Engineer: Our target is ribosomal protein L7Ae from Alicyclobacillus. The site is a mostly helical patch with adjoining loops, and the design is a 72-residue minibinder.

Target sequence: MPNRTFDRNRCLQQLGLARRASALLVGTDAVLAGLAAGSALQVWLAVDAGTNVTKKIRDKCAFYHKPLVQSLSRKELGEALGRSQVVVVAVTNPGFAASLQNALGESDGGVLFDKTESV

Starting binder: SMTEEEVDRLGYVMNKRLAAIKERIDRLARRYGESDGRVRRLRRQFERIRRIVHRGIARAMTEALREKARRQ

Predicted starting complex, target first:
Amino acid sequence: MPNRTFDRNRCLQQLGLARRASALLVGTDAVLAGLAAGSALQVWLAVDAGTNVTKKIRDKCAFYHKPLVQSLSRKELGEALGRSQVVVVAVTNPGFAASLQNALGESDGGVLFDKTESV
Amino acid sequence: SMTEEEVDRLGYVMNKRLAAIKERIDRLARRYGESDGRVRRLRRQFERIRRIVHRGIARAMTEALREKARRQ
């Protein structure tokens, strides 16, 4: 499986660590607020999120030039955070954002190119 | 209260200003070194200001989203 080097378990582990380190915004409103504020550095949106929330998050990430990752289901995001389902999260720490990008870059066919902001 | 669109505009302007200030501090750090006392103090002051601005914008967006939901 040549394009299966995406490390799903590493992504889930890093997201869980980010939440425990208070480096994760959880839920649509928190993510939208973090995007506006500039604290959201990288957004993870469930592949099976509803149409309205998907459009809203995509549009905001484009407006603020923030990377958007759609690689995990709602159940998988929930698993990372110890919840049943989670629709969207945002990473607020550059170290975790870089670690997650590295885990994705091994097998992710979709790549969001934007400048990482430290502001 | 501000609308969502007004908060987006304010956030964009304020974050561009923060980025310009950071760039100036980065230039000073390249010139005088990261261990320079003034550079270290400026970075601490910048981080404090950045957090205040980010918190204010996030609160404004939260209120704008709540206001929109109440009208629906």

How do they meet?

Analyst: All structures and outcomes here are computed, not measured. On binder helix 1, Glu4 and Asp8 pair with target lysines. On binder helix 2, Ile57, Ala58 and Met61 together cover target Ala33, Ala36 and Ala37. Each step starts from the best design so far and is judged against it.

Engineer: What do D8H and A19T do on helix 1?

Analyst: The pair is predicted to be strongly deleterious. Binder Asp8 forms a salt bridge with target Lys60, packs against Phe63 and Tyr64, and hydrogen-bonds to that tyrosine, while binder Ala19 only grazes target Val119. The variant has no reliable pose. Losing the acid is a plausible cause, though the changes aren't separated.

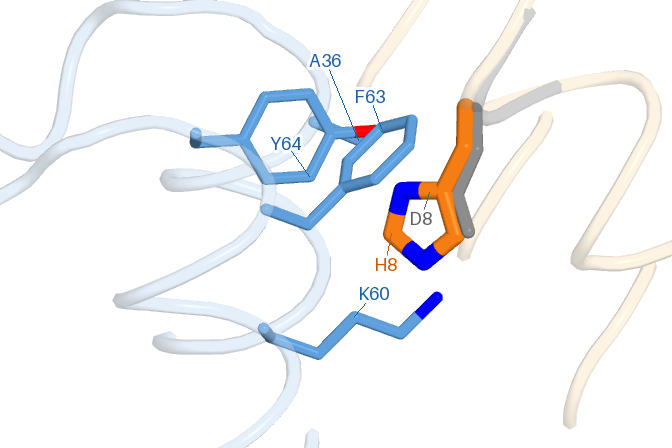
D8H laid onto the earlier pose near target Lys60, Phe63 and Tyr64, with the old side chain gray, the new one orange and target residues blue. In every panel, a dashed line is a polar contact in that particular model; the text goes by what most predictions agree on, which may be fewer bonds.

Engineer: And E4I, a turn before Asp8?

Analyst: Expect a much weaker binder. Binder Glu4 bridges to target Lys56 and Lys60. Isoleucine cannot pair with either charge, which may be why no convincing complex emerges.

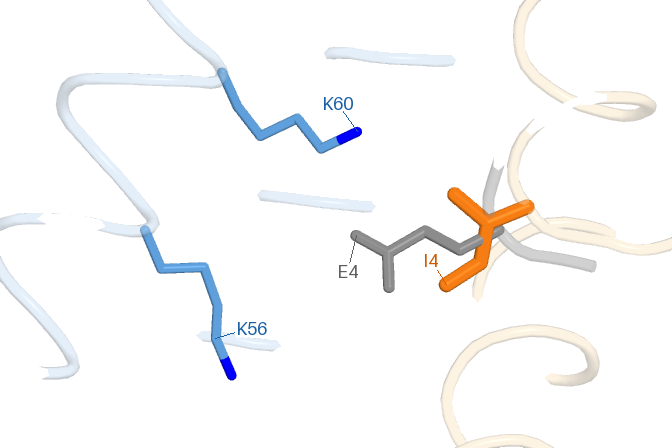
E4I beside target Lys56 and Lys60.

Engineer: What about D8M with I57L?

Analyst: This is predicted to be highly deleterious, leaving the pose uncertain. Methionine removes the charge facing target Lys60, and leucine reshapes the side chain over target Ala36 and Ala37. Either could contribute.

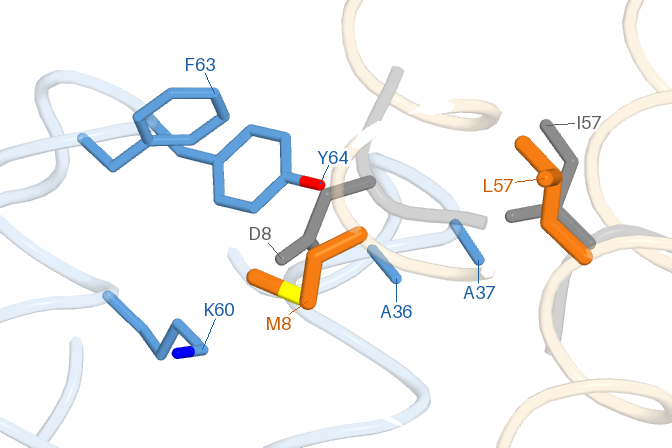
D8M and I57L with target Ala36, Ala37, Lys60, Phe63 and Tyr64.

Engineer: How does A58L fare on helix 2?

Analyst: It is expected to give a weaker binder. Leucine keeps alanine's contact with target Ala33 and reaches Ala37, but binder Asn15 loses its hydrogen bond to the target Ala37 backbone. The added bulk seems to disturb a neighbouring polar contact.

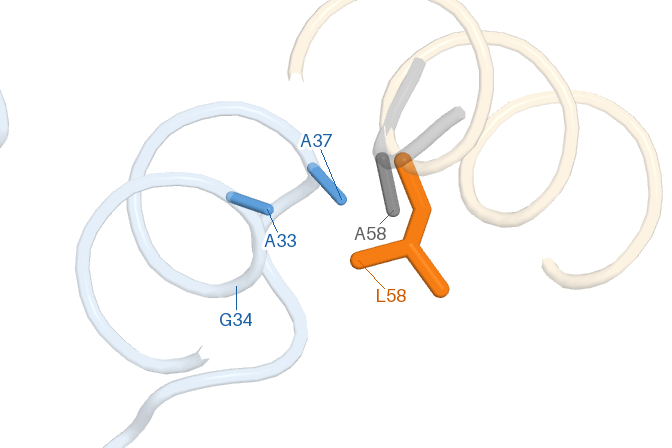
A58L near target Ala33, Gly34 and Ala37.

Engineer: Further along that helix, L65Y?

Analyst: It is predicted to be very deleterious. Binder Leu65 rests on target Asp29 and Leu32, whereas the tyrosine variant cannot be placed with confidence. The ring may be too large here.

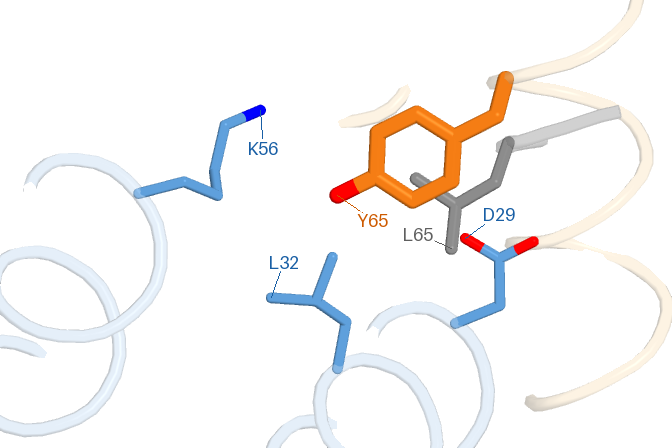
L65Y with target Asp29, Leu32 and Lys56.

Engineer: What does N15W do on helix 1?

Analyst: The prediction is a weaker binder. Asparagine's hydrogen bond to the target Ala37 backbone gives way to tryptophan lying against target Leu25, Ala33 and Ser39 in a different pose. A compact amide probably suits the exposed backbone better.

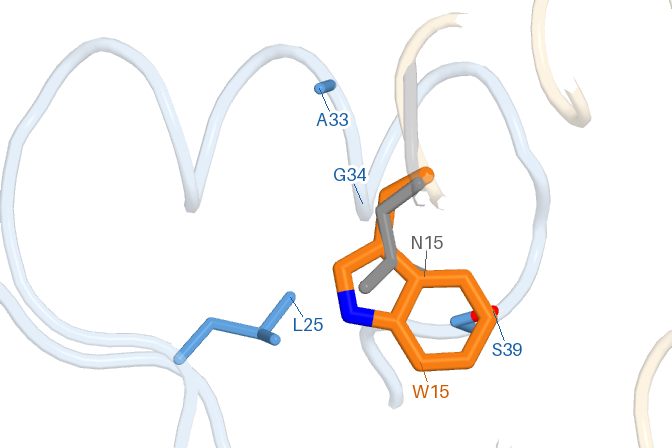
N15W near target Leu25, Ala33 and Ser39, with the old binder laid onto the new pose.

Engineer: And L65I?

Analyst: It is predicted to be deleterious. Isoleucine still touches target Asp29 and Leu32, so the contacts don't explain the drop. Its branching near the backbone may suit the helix less well.

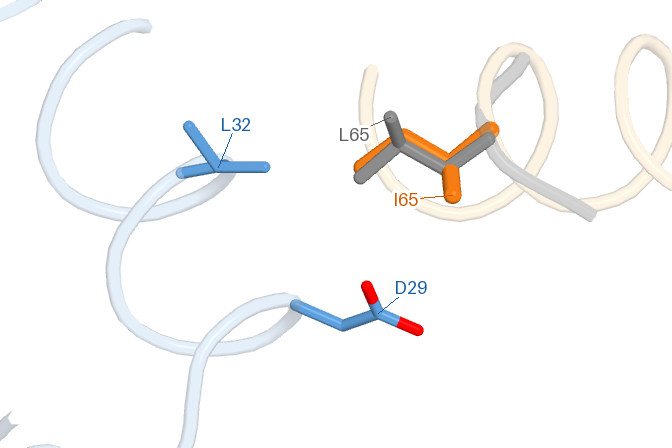
L65I beside target Asp29 and Leu32.

Engineer: What about H54Q with T62S on helix 2?

Analyst: The pair is predicted to be strongly beneficial, and both carry forward. Binder Gln54 keeps histidine's backbone hydrogen bond and packing with target Ala37 but leaves Gly38. Binder Ser62, like threonine, only brushes target Ala33. Binder Asn15 also gains a hydrogen bond to the target Ala36 backbone. Flexible glutamine may let this region settle better, but neither change can be credited alone.

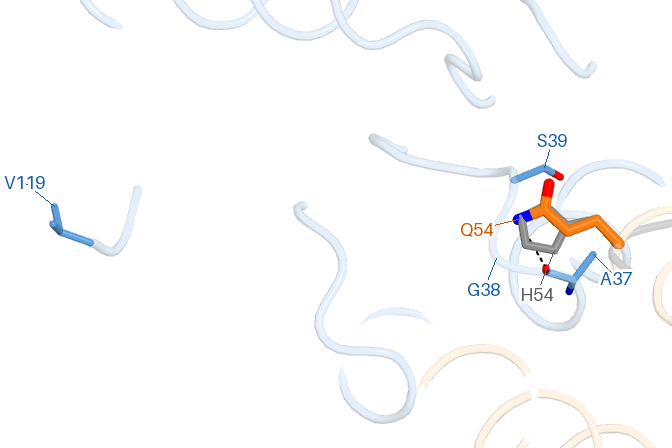
H54Q with target Ala37, Gly38, Ser39 and Val119.

Engineer: From that design, what does E4Y do?

Analyst: It is expected to bind far more weakly. Tyrosine cannot replace the salt bridges to target Lys56 and Lys60, and no dependable pose results. As with isoleucine, the missing charge is the likely cause.

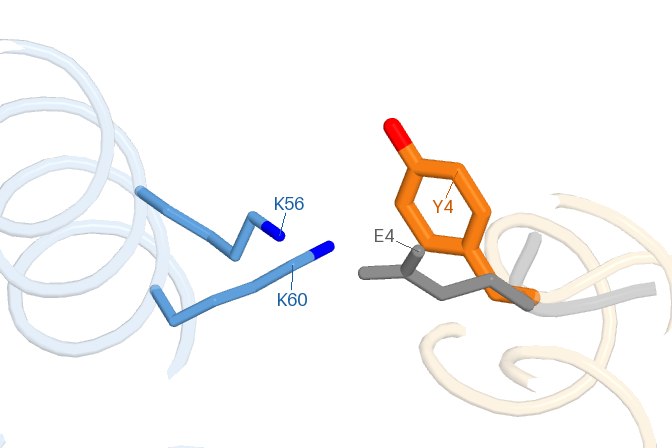
E4Y beside target Lys56 and Lys60.

Engineer: How about L65V?

Analyst: This step is predicted to be deleterious. Valine retains target Leu32 but loses Asp29, although binder Met61 now also reaches that leucine. Taken with tyrosine and isoleucine, this suggests that leucine's particular length and shape fit position 65.

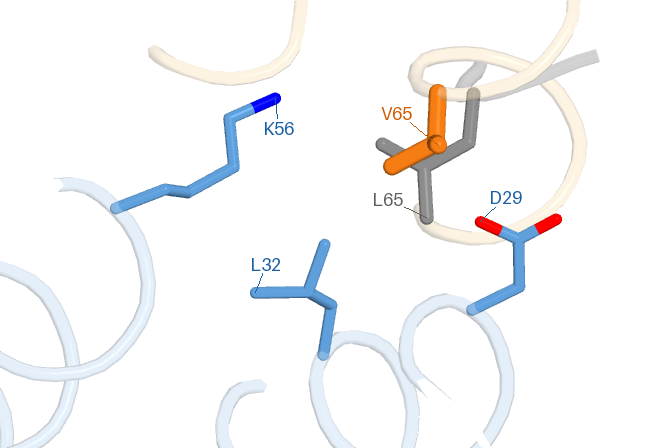
L65V with target Asp29, Leu32 and Lys56.

Engineer: And Q54K together with M61F?

Analyst: A much weaker binder is expected, with no trustworthy pose. Lysine puts a charge where glutamine bonds to the target Ala37 backbone, and phenylalanine puts a rigid ring where methionine covers target Ala33 and Ala36. Either might spoil the fit.

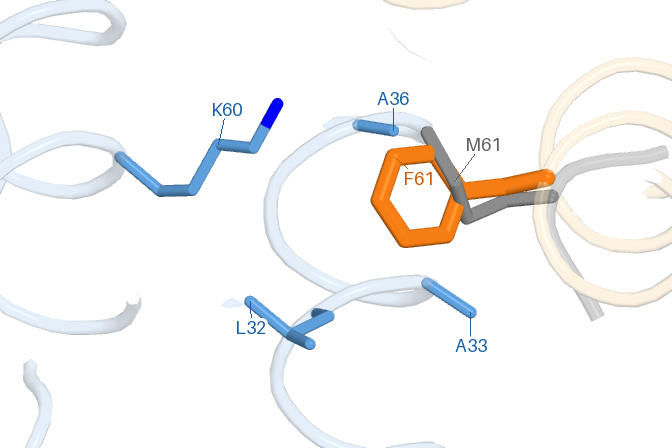
M61F near target Leu32, Ala33, Ala36 and Lys60.

Engineer: What does N15Q do?

Analyst: It is predicted to be beneficial and joins the best design so far. Asparagine bonds to the backbone of target Ala36 and Ala37. Glutamine bonds to that of Leu35 and Ala36, and also packs against target Ala37, Gly38 and Tyr64. The extra methylene apparently adds reach and packing while preserving the amide.

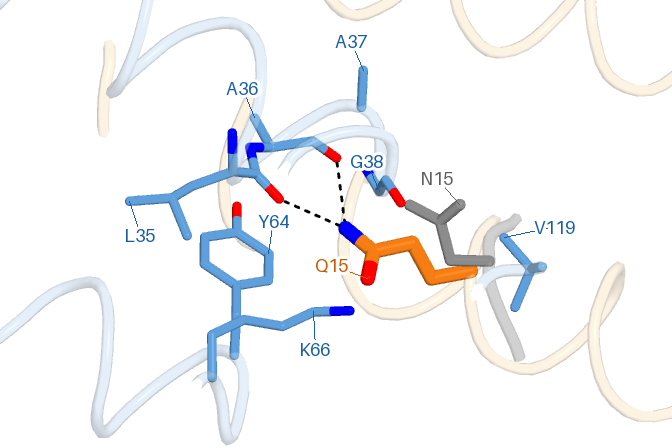
N15Q among target Leu35, Ala36, Ala37, Gly38 and Tyr64.

Engineer: One turn earlier, G11I?

Analyst: It is predicted to be severely deleterious. Binder Gly11 lightly touches target Ala36 and Tyr64. With isoleucine the binder sits differently, and the side chain merely skims target Ser22 and Leu25. The original pose probably leaves no room for it.

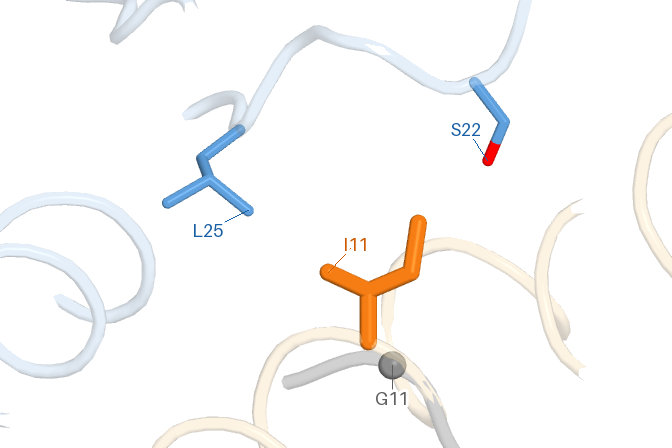
G11I near target Ser22 and Leu25, with the old binder laid onto the new pose.

Engineer: What about Q54S?

Analyst: It is predicted to be neutral, so binder Gln54 stays. Serine keeps the hydrogen bond to the target Ala37 backbone without the packing, which suggests that this packing is dispensable.

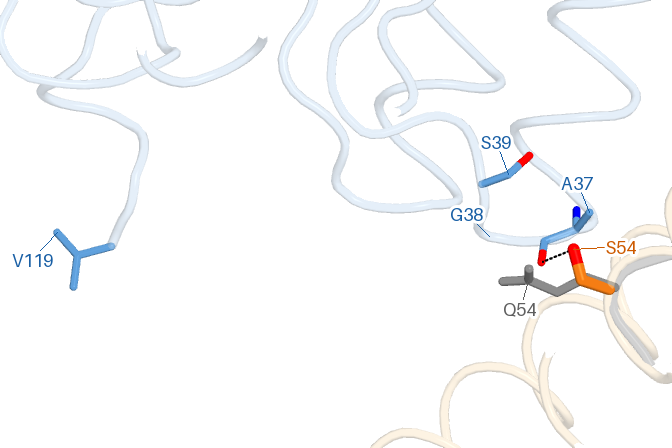
Q54S with target Ala37, Gly38, Ser39 and Val119.

Engineer: And Q15W with L18F on helix 1?

Analyst: They are expected to make a far weaker binder. Tryptophan trades glutamine's backbone bonds and packing for contact with target Val119, while binder position 18 loses its own contact with that valine. Binder Tyr12 also leaves target Tyr64. This echoes N15W, though phenylalanine may share the blame.

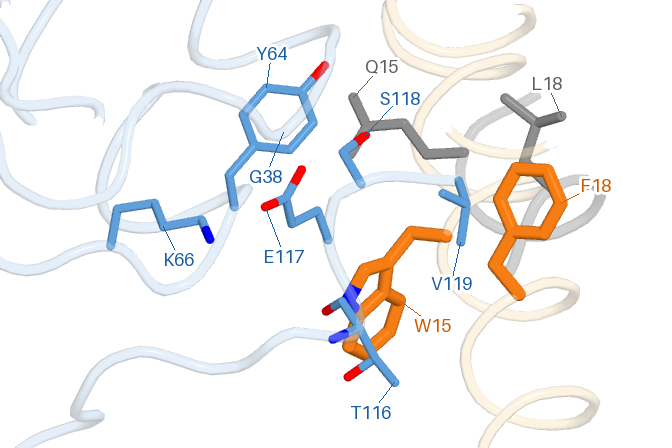
Q15W and L18F near target Gly38, Tyr64, Lys66 and Val119.

Engineer: How do L18K and I57L fare?

Analyst: Together they are predicted to be strongly deleterious. Binder Lys18 swaps packing against target Val119 for a hydrogen bond to the Ala37 backbone, and binder Leu57 keeps target Ala37 but loses Ala36. Binder Gln15 loses its bond to target Ala36 and its packing with Ala37, and binder Tyr12 parts from target Tyr64. The new bond apparently cannot offset these losses.

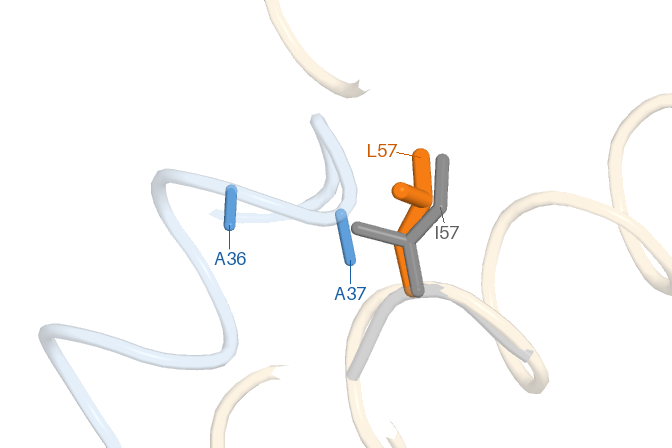
I57L beside target Ala36 and Ala37.

Engineer: What does E4D do?

Analyst: It is expected to weaken binding. Aspartate keeps the charge but makes no lasting target contact, and binder Asp8 slips off target Phe63. Reaching target Lys56 and Lys60 seems to require glutamate's length too.

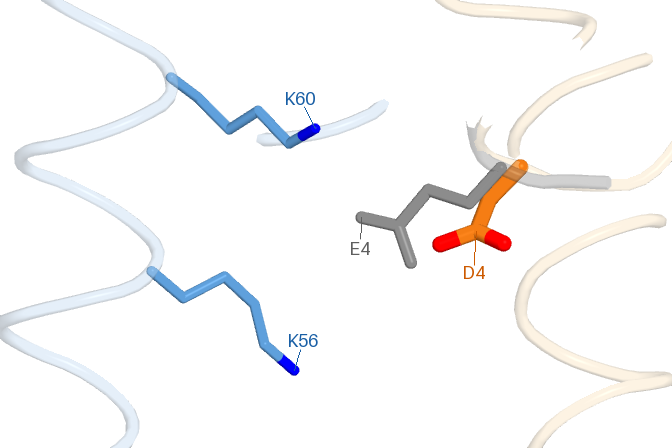
E4D beside target Lys56 and Lys60.

Engineer: And G11S?

Analyst: It is predicted to be highly deleterious. The pose shifts, moving binder position 11 from target Ala36 and Tyr64 to a faint contact with Leu25. Binder Glu4 loses its bridge to target Lys60, and target Tyr64 loses a backbone hydrogen bond with binder Asp8 and packing with binder Tyr12. Even serine appears too large.

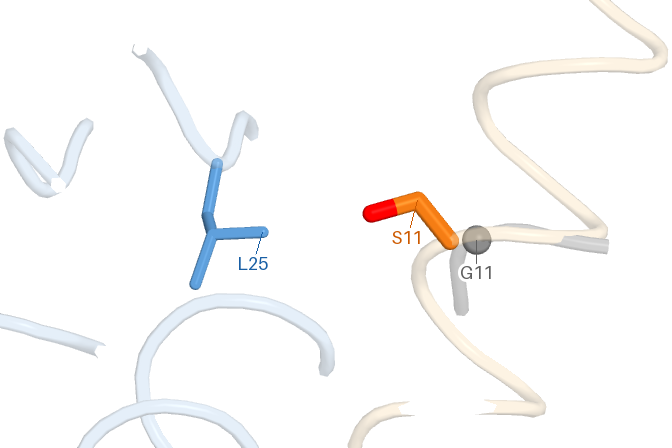
G11S near target Leu25, with the old binder laid onto the new pose.

Engineer: What about D8E with G11V?

Analyst: A much weaker binder is predicted. Glutamate keeps the salt bridge to target Lys60 but loses aspartate's contacts with Phe63 and Tyr64, while valine presses on target Ala36. Binder Tyr12 loses both aromatic partners, and binder Gln15 loses its bond to target Leu35. Crowding at position 11 would match the other glycine replacements, but it isn't isolated here.

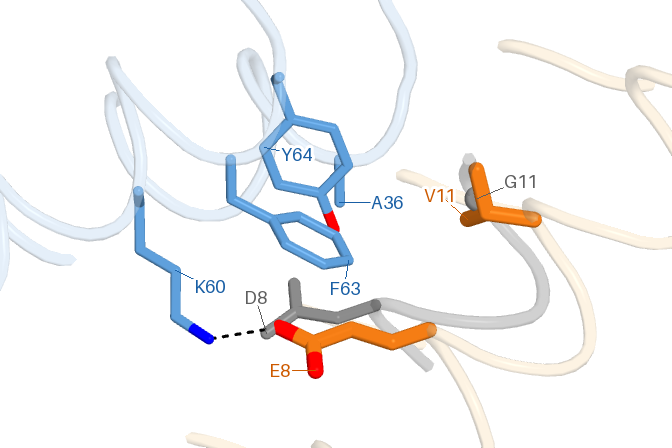
D8E and G11V with target Ala36, Lys60, Phe63 and Tyr64.

Engineer: Which design is best overall?

Analyst: The one carrying N15Q, H54Q and T62S. It is expected to be a much stronger binder than the start, and its interface is modelled with confidence.

Final binder: SMTEEEVDRLGYVMQKRLAAIKERIDRLARRYGESDGRVRRLRRQFERIRRIVQRGIARAMSEALREKARRQ

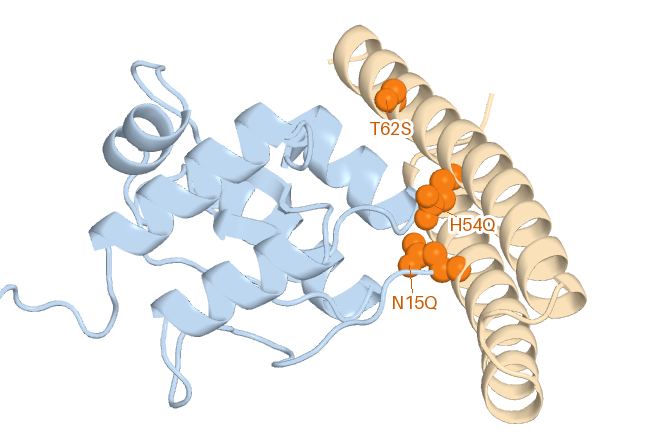
The final complex, with the target pale blue, the binder pale orange and side chains that differ from the start as orange spheres.

Engineer: What does this target want from a binder?

Analyst: On binder helix 1, the predictions favor acids of suitable length: Glu4 for target Lys56 and Lys60, and Asp8 for target Lys60, Phe63 and Tyr64, with binder Tyr12 against the same rings. They favor glycine at binder position 11 and hydrogen-bond donors facing the target backbone from Leu35 to Ala37, namely glutamine at 15 and glutamine or serine at 54.

On binder helix 2, they favor a small Ala58 and leucine at 65. Binder Ile57 and Met61 cover the target's alanines, and binder Leu18 meets target Val119, although those positions change only in pairs. The predictions argue against removing or shortening the acid at binder position 4, adding a side chain at 11, or placing bulky groups at 15, 58 or 65.